Mutations in a nanobody designed against UPF0147 protein AMDU3_IPLC00001G0366

The target is the archaeal UPF0147 protein AMDU3_IPLC00001G0366, with the sequence: MDEMTQILVDTTKMLDDLISDYSVPRNIRKNIQAAKLKLSQNKGSLDVRAATSISTLDEIVNDPNTPGHARTLIYTIMGKLEILQKKASTLH

The starting nanobody, numbered sequentially along its chain, is: QVQLVESGGGLVQAGGSLRLSCAASGFTSSTYDMYWYRQAPGKEREWVAAIIPSRGITEYADSVKGRFTISRDNAKNTVYLQMNSLKPEDTAVYYCYVYWSGEYWGQGTQVTVSA

All structures and binding effects described here are computed predictions, not experimental measurements.

Trial 1 scores Y35M/A50F/E59D/Y99V, and the predicted verdict is a loss. In the starting binder, Tyr35 (CDR1) packs against target Thr72 and Leu73 and hydrogen-bonds to their backbone and to Thr76. In CDR2, Ala50 and Glu59 also touch target Thr72, and Glu59 pairs with target Arg71. Tyr99 (CDR3) lies against target Asp10, Lys13 and Met14. The variant cannot be placed reliably, so its contacts are unknown. The missing hydroxyl at 35, added bulk at 50 and shorter reach at 59 and 99 could each contribute.

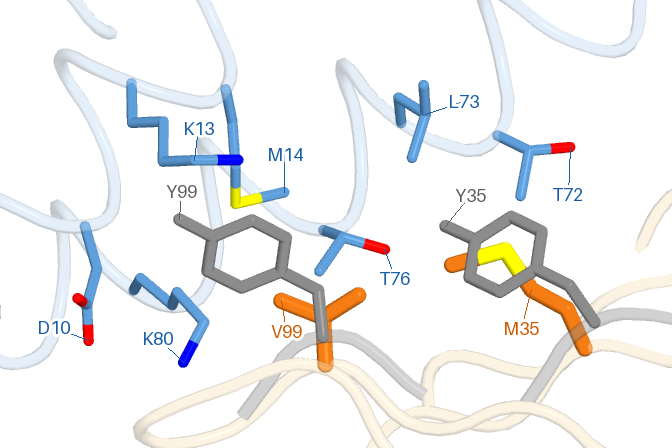
Y99V and Y35M near target Met14, Thr72 and Thr76, with old side chains gray, new ones orange and target residues blue. The close-ups each come from a single predicted structure, whose polar contacts are dashed; only those that persist from model to model count as bonds in the text.

In trial 2, D33N/I52R/R55K/G102S leaves the nanobody a weaker predicted binder. Asp33 (CDR1) normally hydrogen-bonds to target Thr76. In CDR2, Ile52 rests on target Thr72 and Tyr75, while Arg55 lies along Tyr75 and forms a salt bridge with target Glu82. Gly102 (CDR3) only grazes target Asp10. No dependable pose emerges. A charged arginine may suit the packing site at 52 poorly, although it is not tested alone.

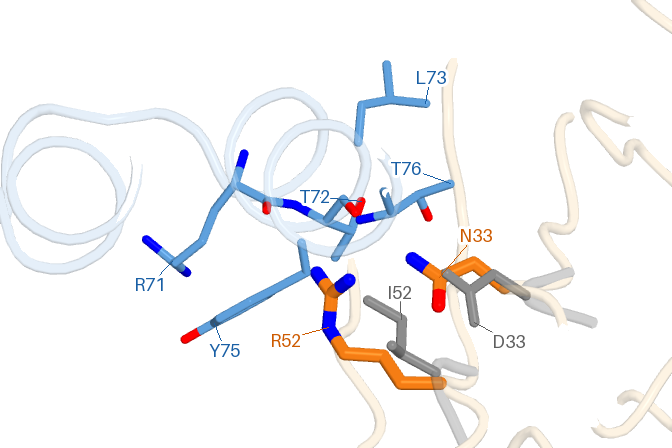
I52R and D33N, overlaid on the earlier pose, near target Thr72, Tyr75 and Thr76.

Trial 3 assesses Y35W/I52V/R55I/S101D, which is predicted to bind less strongly than the running best. Its placement is uncertain, but tryptophan lacks the hydroxyl of Tyr35, valine shortens Ile52, and isoleucine cannot form a salt bridge with target Glu82. Replacing CDR3 Ser101, which skims target Gln6 and Asp10, might also bring two acids together.

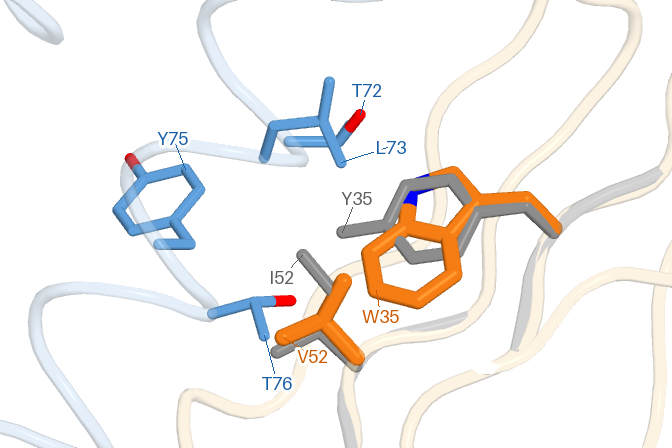
Y35W and I52V, overlaid on the earlier pose, near target Thr72, Leu73, Tyr75 and Thr76.

For target binding, T31F/Y99R/S101G/E103R in trial 4 is predicted to be detrimental. Thr31 (CDR1) has no stable target contact, whereas Glu103 (CDR3) forms a salt bridge with target Lys13 while sitting near target Asp17. The variant has no trustworthy pose. Two new arginines near target Lys13, one replacing the ring at 99, are a possible cause.

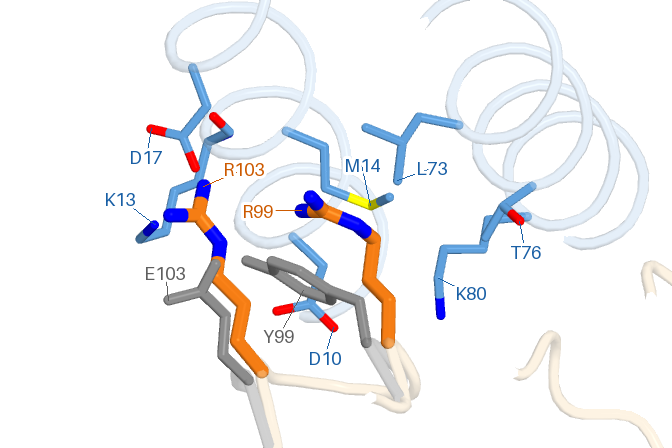
Y99R and E103R, overlaid on the earlier pose, near target Asp10, Lys13, Met14 and Asp17.

With T31L/Y32N/Y99F/W100A in trial 5, predicted binding improves over the running best. CDR1 positions 31 and 32 make no lasting target contact before or after. Phe99 keeps the packing against target Asp10 and Met14, leaves Lys13, and now touches Lys80 and hydrogen-bonds to it through the backbone. Ala100 retains the backbone hydrogen bond that Trp100 makes to target Lys80, which suggests that the indole is dispensable. No single mutation can be credited, and all four are carried forward.

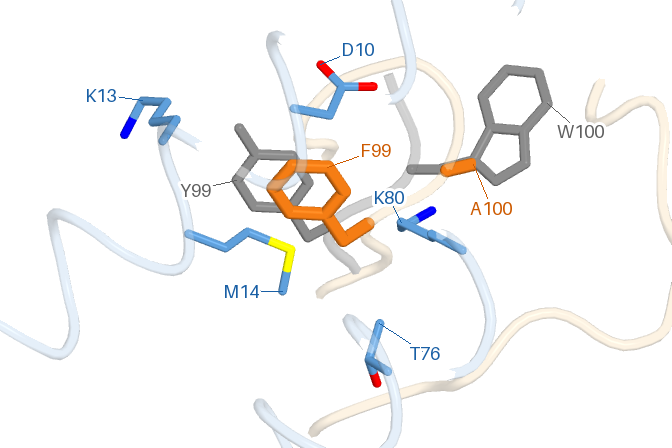
Y99F and W100A near target Asp10, Met14 and Lys80.

Trial 6 scores E103K, and the predicted verdict is a loss. Lys103 trades the salt bridge with target Lys13 for one with target Asp17. Either charge at this position has both an attractive and a repulsive neighbor, so the exchange alone does not explain the decline.

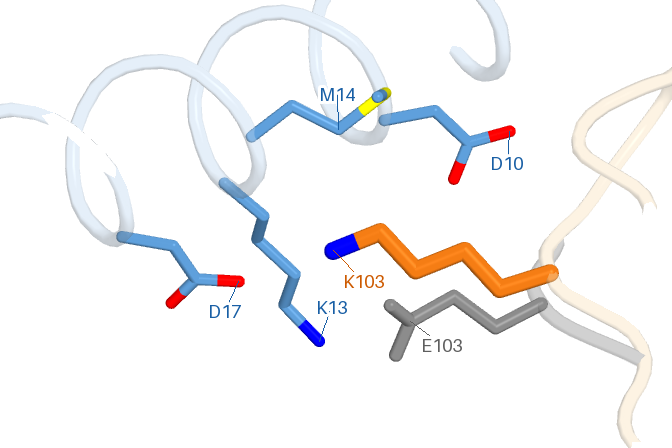
E103K near target Lys13 and Asp17.

In trial 7, I52L leaves the nanobody an about equally good predicted binder. Leucine covers target Thr72 and Tyr75 as isoleucine does, consistent with their shared size and hydrophobicity. Elsewhere, the backbone hydrogen bond from Ala100 to target Lys80 disappears. Ile52 is retained.

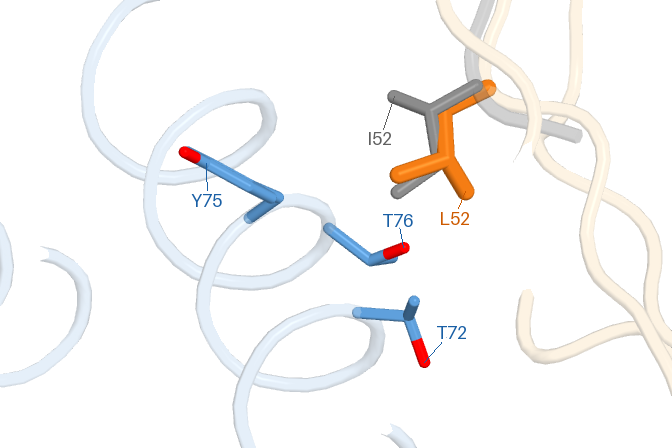
I52L near target Thr72, Tyr75 and Thr76.

Trial 8 assesses D33A, which is predicted to bind far less strongly than the running best. Alanine removes the carboxylate that hydrogen-bonds to target Thr76, and the complex can no longer be modelled with confidence. Because the mutation is made alone, it points to Asp33 as an anchor, probably through accepting a bond from the threonine hydroxyl.

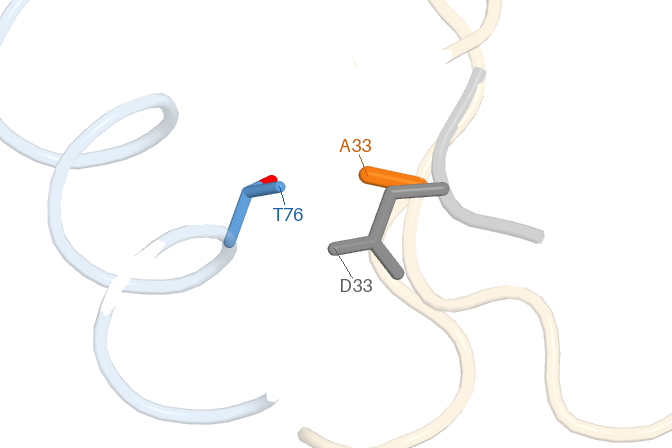
D33A, overlaid on the earlier pose, beside target Thr76.

As far as binding goes, P53I in trial 9 is predicted to be beneficial. Neither residue at this CDR2 position touches the target consistently. Framework Trp47 gains packing against target Thr72, while backbone hydrogen bonds from Ala100 to target Lys80 and from Gly102 to target Asp10 are lost. Removing the proline may let the loop settle differently, but the contacts offer no direct explanation. Ile53 joins the running best.

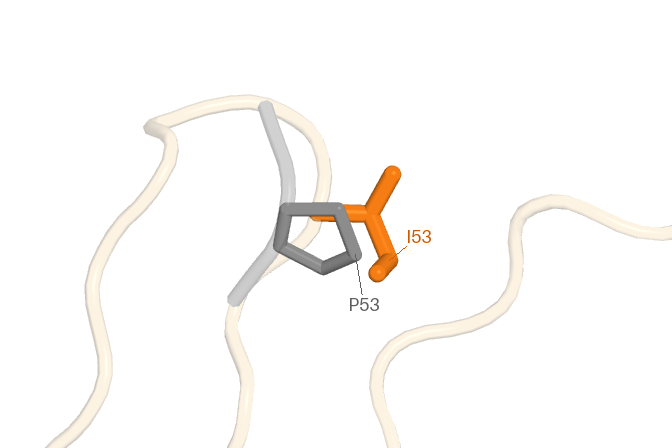
P53I, with no target residue close enough to be drawn.

With I52L in trial 10, now beside Ile53, predicted binding deteriorates. Leu52 still packs against target Thr72 and Tyr75, so the contacts do not account for the difference. Taken with trial 7, this suggests that leucine is at best an equal substitute, depending on its neighbors.

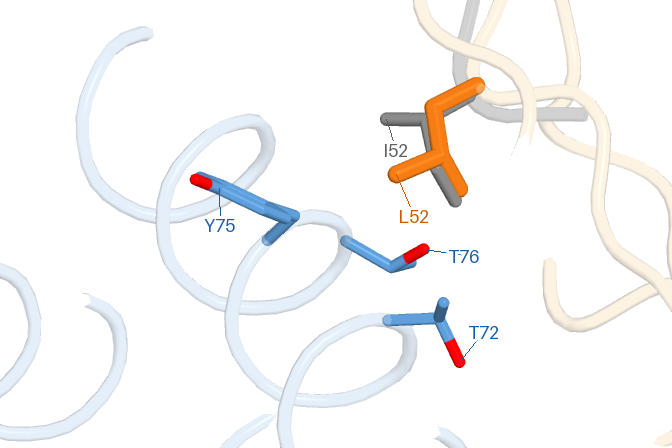
I52L in the Ile53 background, near target Thr72, Tyr75 and Thr76.

Trial 11 scores I52V/R55Q/I57A, and the predicted verdict is a large loss. All three original CDR2 side chains pack against target Tyr75. The mutations shrink each and remove the charge that pairs with target Glu82. The resulting pose is unreliable, but stripping the cover from this aromatic ring is a plausible cause.

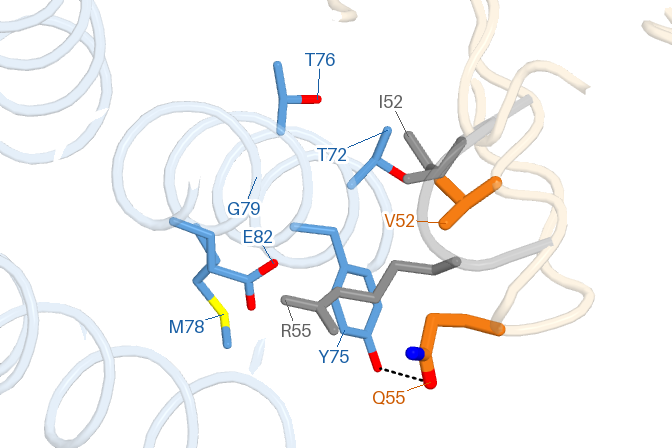
I52V and R55Q near target Thr72, Tyr75 and Glu82.

In trial 12, A50S/A100R/S101G/E103Q leaves the nanobody a much weaker predicted binder, with no well-defined placement. Serine adds polarity where Ala50 meets target Thr72. Ala100, which only brushes target Asp10 and Lys80, becomes long and positive, Gly101 may loosen CDR3, and Gln103 cannot form the salt bridge with target Lys13. These effects cannot be separated.

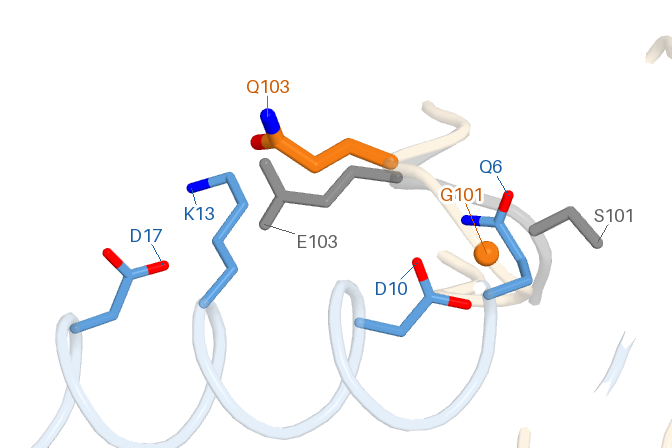
E103Q and S101G, overlaid on the earlier pose, near target Gln6, Asp10, Lys13 and Asp17.

Trial 13 assesses Y35T/I52S/R55L/F99K, which is predicted to bind far less strongly than the running best. The variant yields no credible pose. It gives up the rings that meet target Thr72 and Leu73 (position 35) and Met14 (position 99), the hydrophobic bulk of Ile52, and the polar partner for target Glu82. The loss probably reflects damage at several sites.

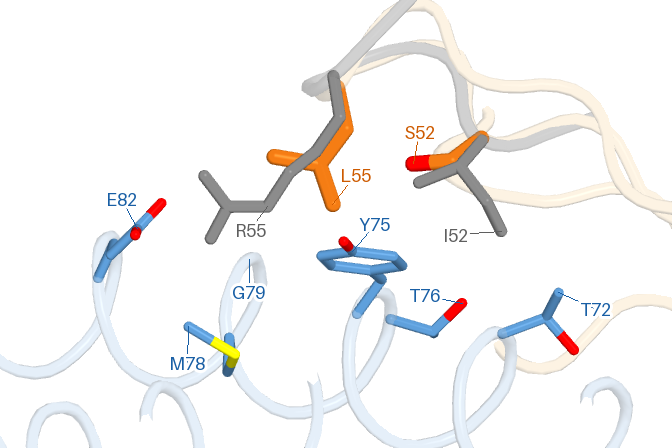
R55L and I52S, overlaid on the earlier pose, near target Thr72, Tyr75 and Glu82.

For target binding, E103K in trial 14 is predicted to be roughly neutral. The salt bridge again moves from target Lys13 to Asp17. The same exchange accompanies a loss in trial 6, so any preference for glutamate seems to depend on context. Glu103 stays.

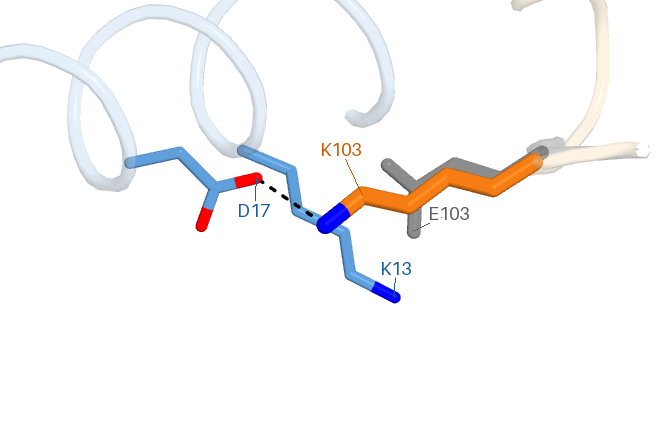
E103K in the Ile53 background, near target Lys13 and Asp17.

With R55H/F99Y/A100Y in trial 15, predicted binding improves. His55 keeps the packing against target Tyr75, adds Met78, and replaces the salt bridge to Glu82 with a hydrogen bond. An imidazole offers both a flat face and polar nitrogens, which may suit this mixed surface. The restored Tyr99 contacts target Asp10, Met14 and Lys80 as Phe99 does. Tyr100 makes no persistent target contact, and Glu103 loses its salt bridge to target Lys13. His55 has the only new contact, but its contribution is not isolated. All three mutations are carried forward.

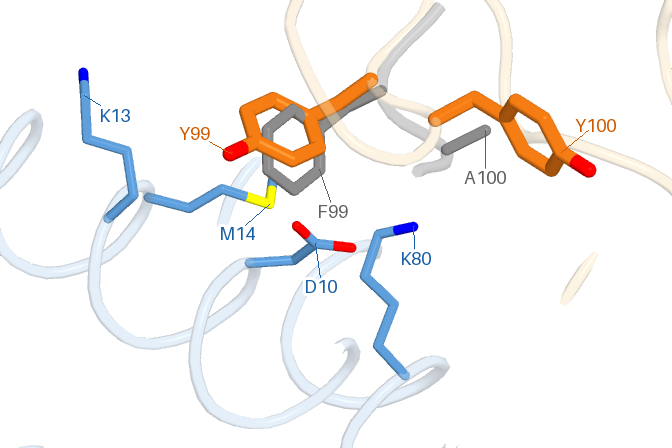
F99Y and A100Y near target Asp10, Met14 and Lys80.

Trial 16 scores D33A in this background, and the predicted verdict is a large loss. As in trial 8, removing the side chain that bonds to target Thr76 leaves no reliable pose, so the intervening mutations do not appear to compensate.

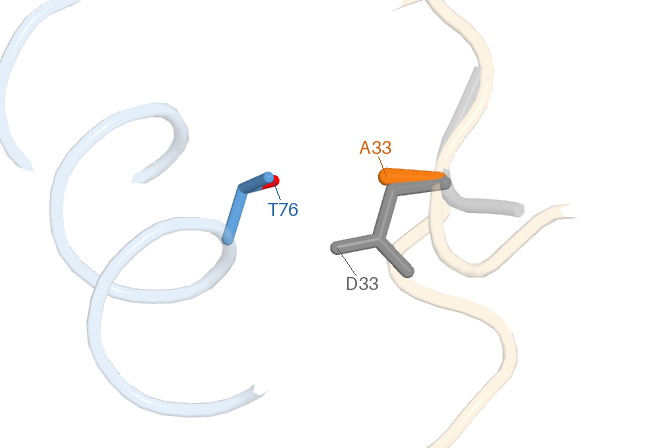
D33A in the His55 background, overlaid on the earlier pose, beside target Thr76.

The overall best is the design from trial 15, which differs from the start by T31L/Y32N/P53I/R55H/W100Y. It is predicted to bind far better than the starting nanobody, with moderate confidence in the modelled interface. Its sequence is: QVQLVESGGGLVQAGGSLRLSCAASGFTSSLNDMYWYRQAPGKEREWVAAIIISHGITEYADSVKGRFTISRDNAKNTVYLQMNSLKPEDTAVYYCYVYYSGEYWGQGTQVTVSA

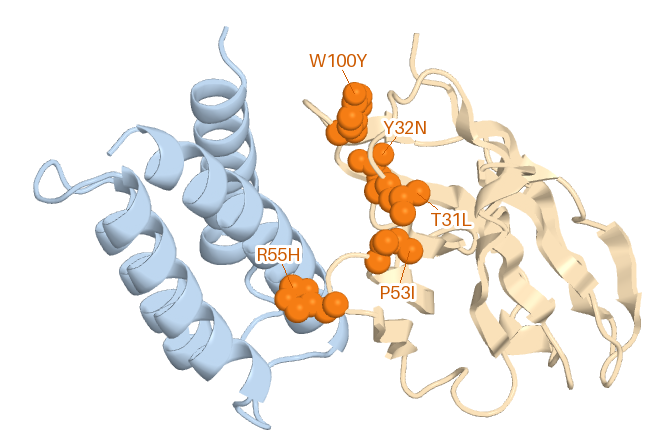
The final complex, with the target pale blue, the binder pale orange and side chains that differ from the start as orange spheres.

The predictions favor a binder that grips the target's helical face around Thr72, Tyr75 and Thr76. The clearest requirement is Asp33, bonded to target Thr76. Beside it, the favored designs keep Tyr35 for packing and hydrogen bonding, Trp47 against target Gly68, His69 and Thr72, a small Ala50, and Glu59 opposite target Arg71, although none of these is varied alone. Target Tyr75 appears to prefer hydrophobic cover from Ile52 and Ile57, together with a residue at 55, such as histidine, that can both pack and bond to target Glu82. An aromatic ring at 99, either tyrosine or phenylalanine, suits target Asp10 and Met14. Isoleucine is favored over proline at 53 despite making no steady contact, while position 100 accepts both small and aromatic residues. The predictions argue against truncating Asp33 and, less directly, against shrinking the side chains around target Tyr75 or replacing the rings at 35 and 99 with smaller or charged residues. Leucine at 52 and lysine at 103 bring no predicted gain.